The target was a DUF4488 domain-containing protein from Cytophagales, possibly represented here by a single domain.

Target sequence: MKKTLFIICISLLSTAISYGQGQNDFSGSWMYSVTDTPYGNFYGTIILNKSGETYNGKVVNKAGKQYTLDVLRVKGNRLVFSSNVEETNSIFNCSFKGDSVLATIEVKGDKFLYKLKGKKVSGK

Starting 84-residue minibinder: NNNKGKTKKEQLEEELAELKQQLAHAKMFLGFGLPSLIDDLFKAMGGTKKAKKALEKLKKKIEKIVKKRIKKLKKKIKKVKKQL

Predicted starting complex, target first:
């Protein structure tokens, strides 16, 4: 039973790797902007740290307040995560390409679809 | 408010959706919009210590107003939900 569960977990990881093709590493700090919102532009940083086949990290606002993110899905160049901002669930659907990221943000109870653009912070 | 062709249930559901929208907007403003606005204003005011001090006071005042609005919206949402 335990060995079967372990094999299933390995198979799921292998499937994710095969499906991912070109295996991206989204680790780093990403400066973002969210524009064209009903009440102005938002800026901040998304911090991602690779942990096995997934990530942990934070969404950081311009005042430095950090909101933990929870990864929901990693597939190819795409990363879906949730974060609770001021007790409101937000889902980020990210597409990474090189040092750029584009995302949509769906906020629970909000019909407005937020659009995020981000750039990886040049770190050495 | 008597809307043409709408049931009371439909009117309440529309009101609920609008209130949830306003609540989500207020929370997103509190978490993201306000910090960014304050930073933009700080830069526009030359980034001085006087500007920082004034903007911290302004930020706290706005936060208090928005938090009160959030509480009022939550109460309205609860009332509308009870009517459904």
């Amino acid at each position: 039973m335990k060995k079967t569960l372990f094999i299933i977990c390995i198979s799921l990881l292998s499937t994710a790797i095969s499906y991912g093709q070109g295996q991206n590493d989204f680790s780093g700090s990403w400066m973002y902007s969210v524009t064209d919102t009903p009440y102005g532009n938002f800026y901040g940083t998304i911090i991602l740290n690779k942990s096995g086949e997934t990530y942990n990290g934070k969404v950081v606002n311009k005042a430095g307040k950090q909101y933990t993110l929870d990864v929901l899905r990693v597939k190819g160049n795409r990363l879906v995560f949730s974060s609770n901002v001021e007790e409101t669930n937000s889902i980020f659907n990210c597409s990474f390409k090189g040092d750029s990221v584009l995302a949509t943000i769906e906020v629970k109870g909000d019909k407005f679809l937020y659009k995020l653009k981000g750039k990886k912070v040049s770190g050495k | 408010n008597n809307n043409k062709g709408k049931t009371k249930k439909e009117q309440l559901e529309e009101e609920l959706a609008e209130l949830k929208q306003q609540l989500a907007h207020a929370k997103m403003f509190l978490g993201f919009g306000l910090p960014s606005l304050i930073d933009d204003l700080f830069k526009a005011m030359g980034g001085t210590k006087k500007a920082k001090k004034a903007l911290e006071k302004l930020k706290k005042k706005i936060e208090k107003i928005v938090k009160k609005r959030i509480k009022k919206l939550k109460k309205k949402i609860k009332k509308v939900k009870k009517q459904l």

The target site combined hydrophobic strand residues (F42, V85, V107) with loops carrying P38, Y39 and the acidic E86, E87 and D110. The binder met it mainly through its first helix, which held every substituted position except 59. All structures and binding outcomes were computed rather than measured. Each variant was compared with the parent sequence, the best design at that point, and substitutions were retained only where stated.

## Variant 1: positions 33 and 59

The binder received G to K at position 33 and, in its second helix, K to F at position 59. The original residues only grazed target F42 and A63, respectively. The predicted effect was strongly negative, and no reliable binding mode emerged. Lysine may have crowded the interface, although neither substitution was tested alone.

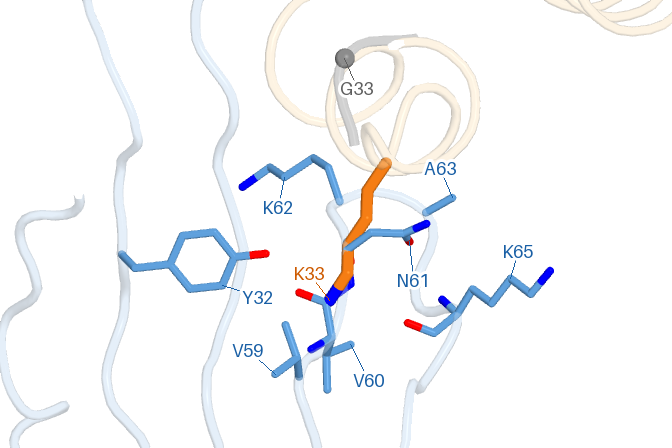
G to K at position 33, overlaid on the parent pose, with the old residue gray, the new orange and target residues, including N61 and K62, blue. These views use one predicted model apiece and draw its polar contacts as dashes; the text goes by what most predictions agree on, which may be fewer bonds.

## Variant 2: position 17

A to R at position 17 replaced a residue in marginal contact with target G109. The variant scored below the parent sequence. Arginine remained peripheral, while binder F32 gained contact with target Y32 and binder K27 lost its hydrogen bond to target T88. The local contacts offered no clear explanation.

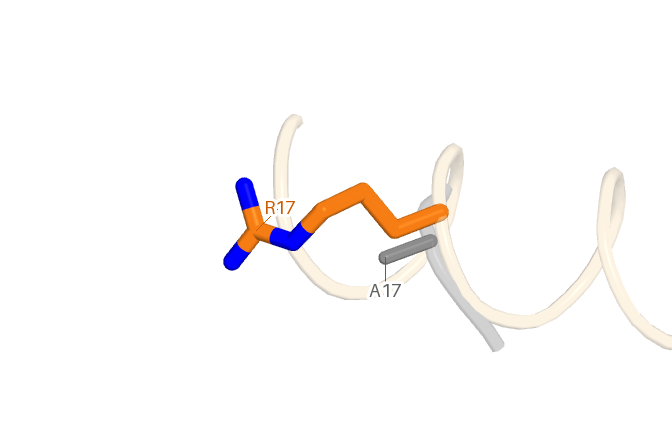
A to R at position 17, with no target residue near enough to show.

## Variant 3: position 28

M to H at position 28 altered a side chain resting against target V85 and V107. It was computed to be highly unfavorable, and the binder could not be placed confidently. A rigid, polar ring probably suited these valines less than flexible, hydrophobic methionine.

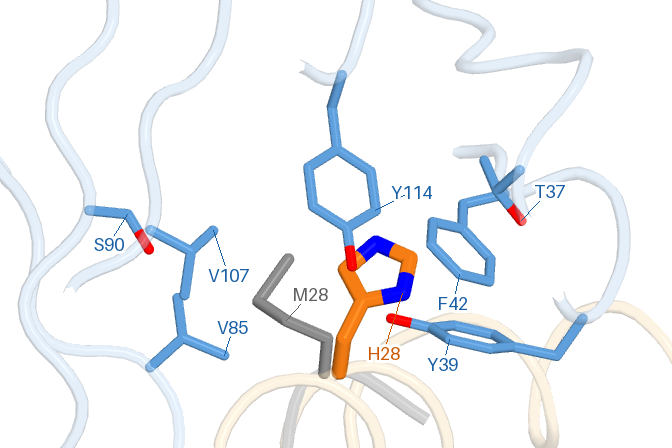
M to H at position 28, overlaid on the parent pose, near target F42, V85 and V107.

## Variant 4: position 25

H to R at position 25 replaced a histidine that touched target Y39 and hydrogen-bonded to D110. The predicted effect was neutral. Arginine reached target P38 and formed a salt bridge with D110, gains perhaps offset by contacts lost at binder A24 and K27.

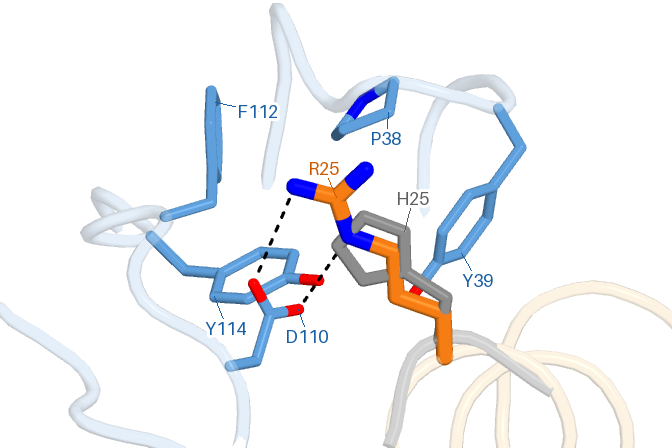
H to R at position 25, beside target P38, Y39 and D110.

## Variant 5: positions 27 and 33

K to R at position 27 accompanied G to A at position 33. Lysine had touched target E86 and hydrogen-bonded to T88, while glycine scarcely reached F42. The pair was computed to be favorable and entered the parent sequence.

Arginine traded the T88 hydrogen bond for one to the target's E86 backbone and a salt bridge with E87. Alanine settled against target Y39 and F42, and binder M28 also reached F42. Charge pairing, closer packing or both could have accounted for the gain.

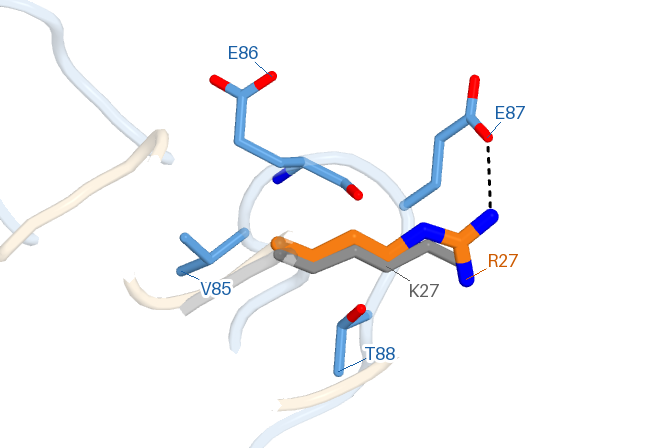
K to R at position 27, beside target E86, E87 and T88.

## Variant 6: position 21

Q to R at position 21 changed a residue that hydrogen-bonded to target D110 and, backbone to backbone, to G109. The substitution was expected to hurt considerably. Arginine lost both bonds and merely brushed G109, while binder M28 and F32 lost some packing. The longer side chain may have unseated the helix from this loop.

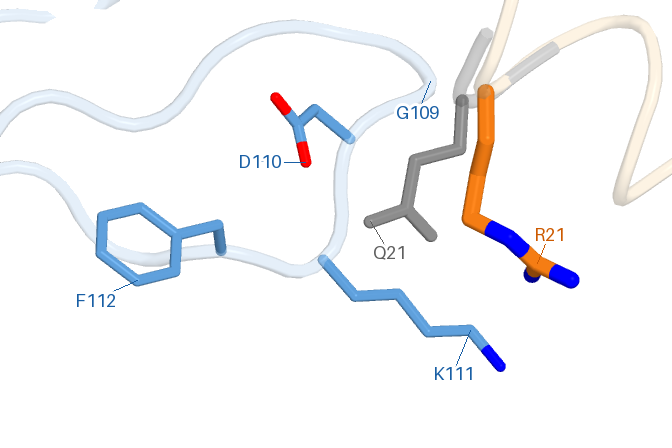
Q to R at position 21, near target G109, D110 and K111.

## Variant 7: position 28

M to P at position 28 removed a side chain now nestled among target Y39, F42, V85 and V107. This variant scored far below the parent sequence and had no dependable pose. Proline probably left the hydrophobic patch unfilled and, lacking a backbone hydrogen-bond donor, disturbed the helix.

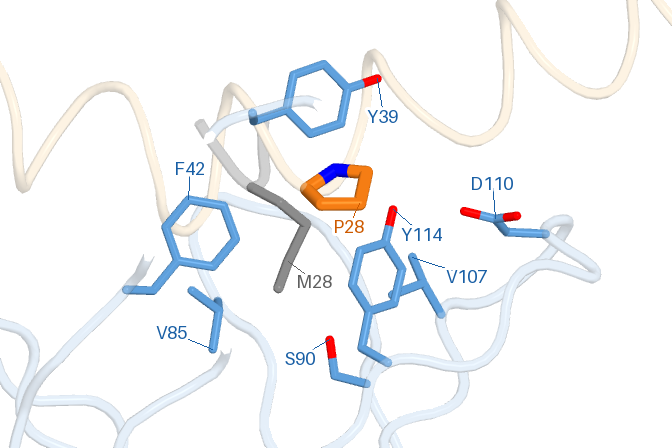
M to P at position 28, among target Y39, F42, V85 and V107.

## Variant 8: position 25

H to V at position 25 replaced a residue contacting target P38 and Y39 and hydrogen-bonding to D110. The predicted effect was negative. Valine retained only Y39, and binder M28 lost most of its packing, despite gains at binder Q21 and A24. A short, nonpolar side chain apparently could not span the two loops.

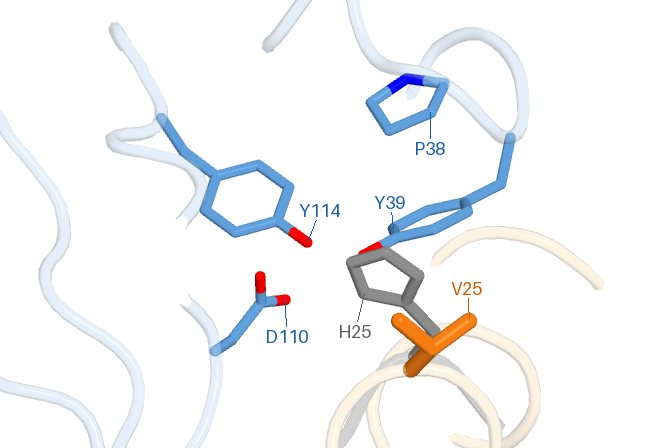
H to V at position 25, beside target P38, Y39 and D110.

## Variant 9: position 32

F to L at position 32 removed a ring that touched target F42, V59, N61, Y67 and V85. The variant scored above the parent sequence and replaced it. Leucine contacted only F42 and V85, suggesting that a comfortable fit mattered more here than breadth of contact.

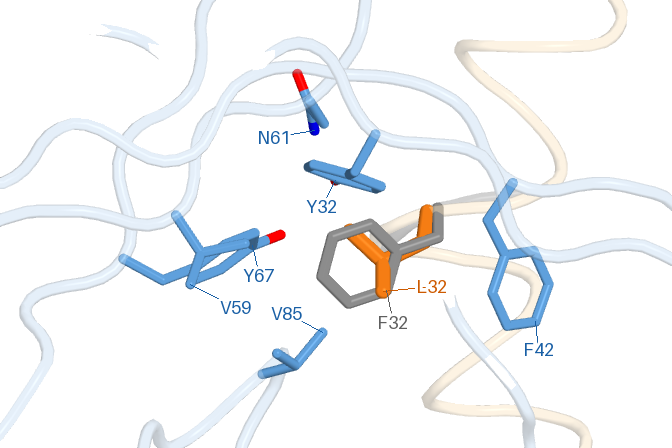
F to L at position 32, near target F42, Y67 and V85.

## Variant 10: positions 20, 25 and 29

This variant combined K to N at position 20, H to R at position 25 and F to I at position 29. On the target, lysine had skimmed G109, histidine had engaged P38, Y39 and D110, and phenylalanine had lain against Y39. Together the substitutions were expected to help, and all were retained.

Arginine formed a salt bridge with target D110, while asparagine and isoleucine kept their predecessors' contacts. Binder Q21 gained a hydrogen bond to the backbone of target K111. No single substitution could be credited, particularly as arginine alone had earlier been neutral.

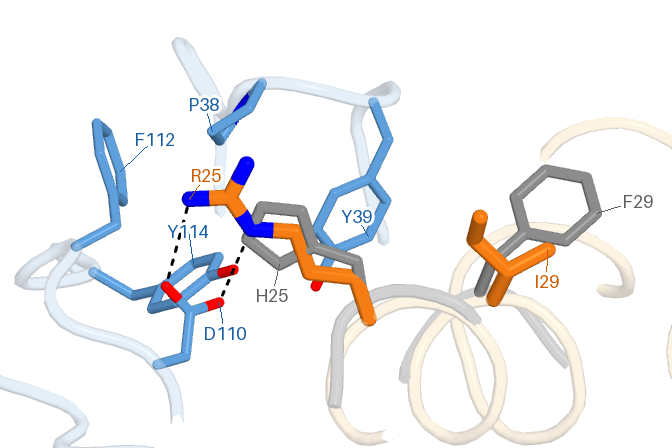
H to R at position 25 and F to I at position 29, near target P38, Y39 and D110.

## Variant 11: positions 27 and 33

R to F at position 27 was paired with A to G at position 33. Arginine had lain along target E86 to T88, pairing with E87, and alanine had touched Y39 and F42. The combination was computed to be strongly unfavorable, leaving the binder's placement uncertain. Loss of either the charge or the methyl group might have been responsible.

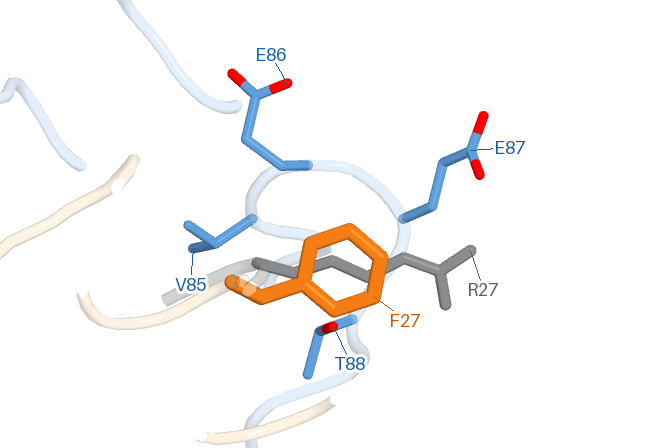
R to F at position 27, overlaid on the parent pose, beside target E86, E87 and T88.

## Variant 12: position 25

R to K at position 25 exchanged the residue spanning target P38, Y39 and D110. The predicted effect was sharply negative. Lysine touched only Y39, and binder Q21, M28 and A33 also lost contacts. Positive charge alone seemed insufficient, perhaps because arginine's flat guanidinium group could pack and hydrogen-bond simultaneously.

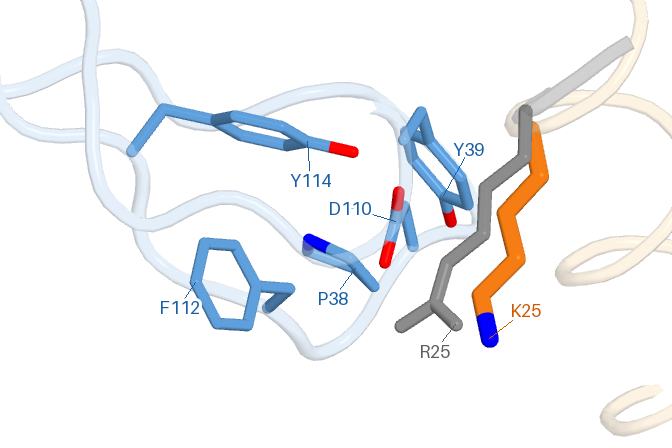
R to K at position 25, beside target P38, Y39 and D110.

## Variant 13: positions 29 and 59

I to F at position 29 and K to A at position 59 changed residues that leaned on target Y39 and grazed A63, respectively. The variant scored about level with the parent sequence. Phenylalanine preserved the Y39 contact and alanine made no consistent one, suggesting that both positions were tolerant.

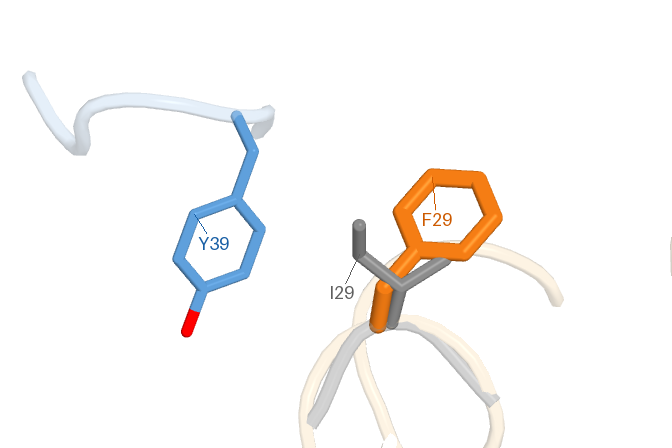
I to F at position 29, beside target Y39.

## Variant 14: position 25

R to S at position 25 shortened the side chain engaging target P38, Y39 and D110. It was expected to hurt greatly. Serine hydrogen-bonded to Y39 but missed P38 and D110, and binder M28 lost target V85. New contacts from binder Q21 and A24 to target D110 apparently could not compensate.

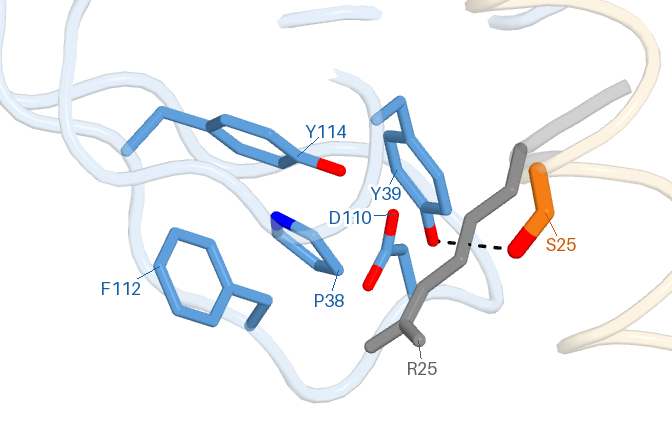
R to S at position 25, beside target P38, Y39 and D110.

## Variant 15: position 29

I to V at position 29 trimmed a residue lying against target Y39. The predicted effect was negligible. Valine kept that contact, although binder M28 lost target F42, so a smaller hydrophobic group appeared sufficient.

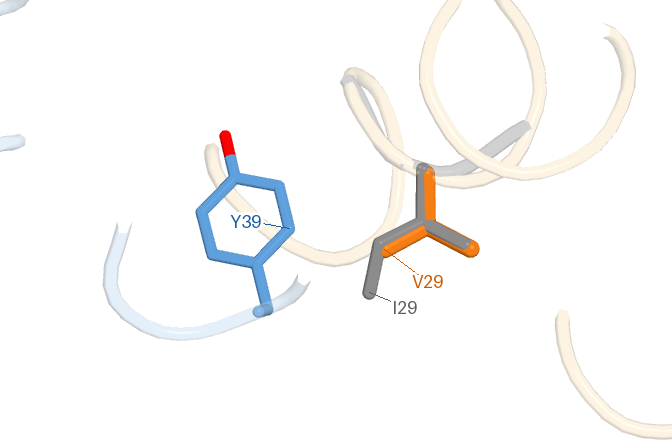
I to V at position 29, beside target Y39.

## Variant 16: position 36

S to F at position 36 replaced a serine that touched target F42 and hydrogen-bonded to the Y43 backbone. The variant scored far below the parent sequence, with no well-defined complex. Phenylalanine lacked the bonding hydroxyl and was probably too bulky so near the strand.

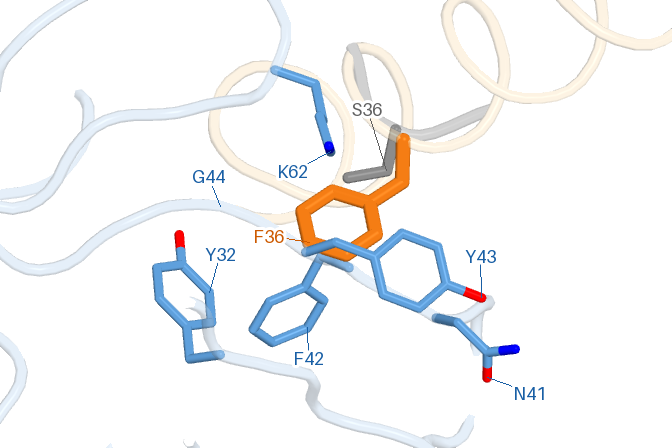
S to F at position 36, overlaid on the parent pose, near target F42 and Y43.

## Variant 17: position 32

L to F at position 32 restored the original residue where leucine contacted target F42 and V85. The reversal was computed to be unfavorable. The ring regained target V59, N61 and Y67, but binder M28 lost target F42, suggesting that the extra bulk disturbed neighboring packing.

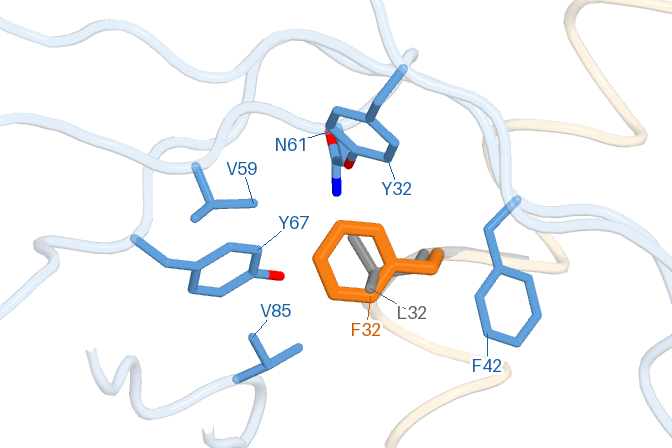
L to F at position 32, near target F42, Y67 and V85.

## The resulting design

Variant 10 was the best design overall, scoring far above the start with a confidently predicted interface. Its substituted residues were N20, R25, R27, I29, L32 and A33.

Final sequence: NNNKGKTKKEQLEEELAELNQQLARARMILGLALPSLIDDLFKAMGGTKKAKKALEKLKKKIEKIVKKRIKKLKKKIKKVKKQL

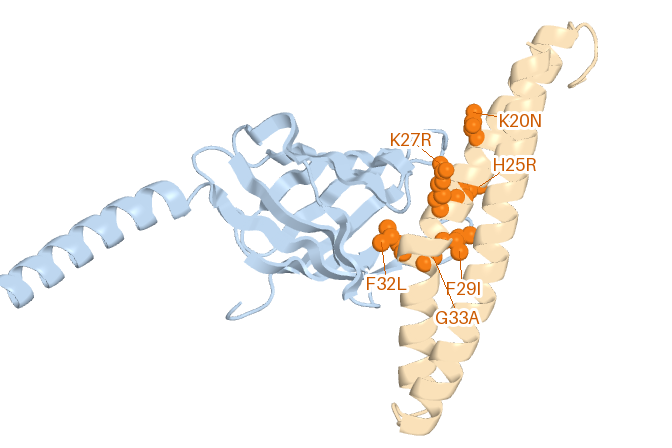
The final complex, with the target pale blue, the binder pale orange and side chains differing from the start as orange spheres.

The predictions favored a helix presenting M28 and L32 to the hydrophobic patch around target F42 and V85, flanked by binder R25 and R27 paired with target D110 and E87, respectively. Small binder residues, A33 and S36, suited the close approach to target F42, although the contributions of R27 and A33 were never separated. Binder Q21 and S36 supplied hydrogen bonds to the target backbone, while position 29 accepted several hydrophobic side chains. The predictions disfavored histidine or proline at binder position 28, aromatic bulk at 32 or 36, arginine at 17 or 21, and residues at 25 that failed to engage target D110.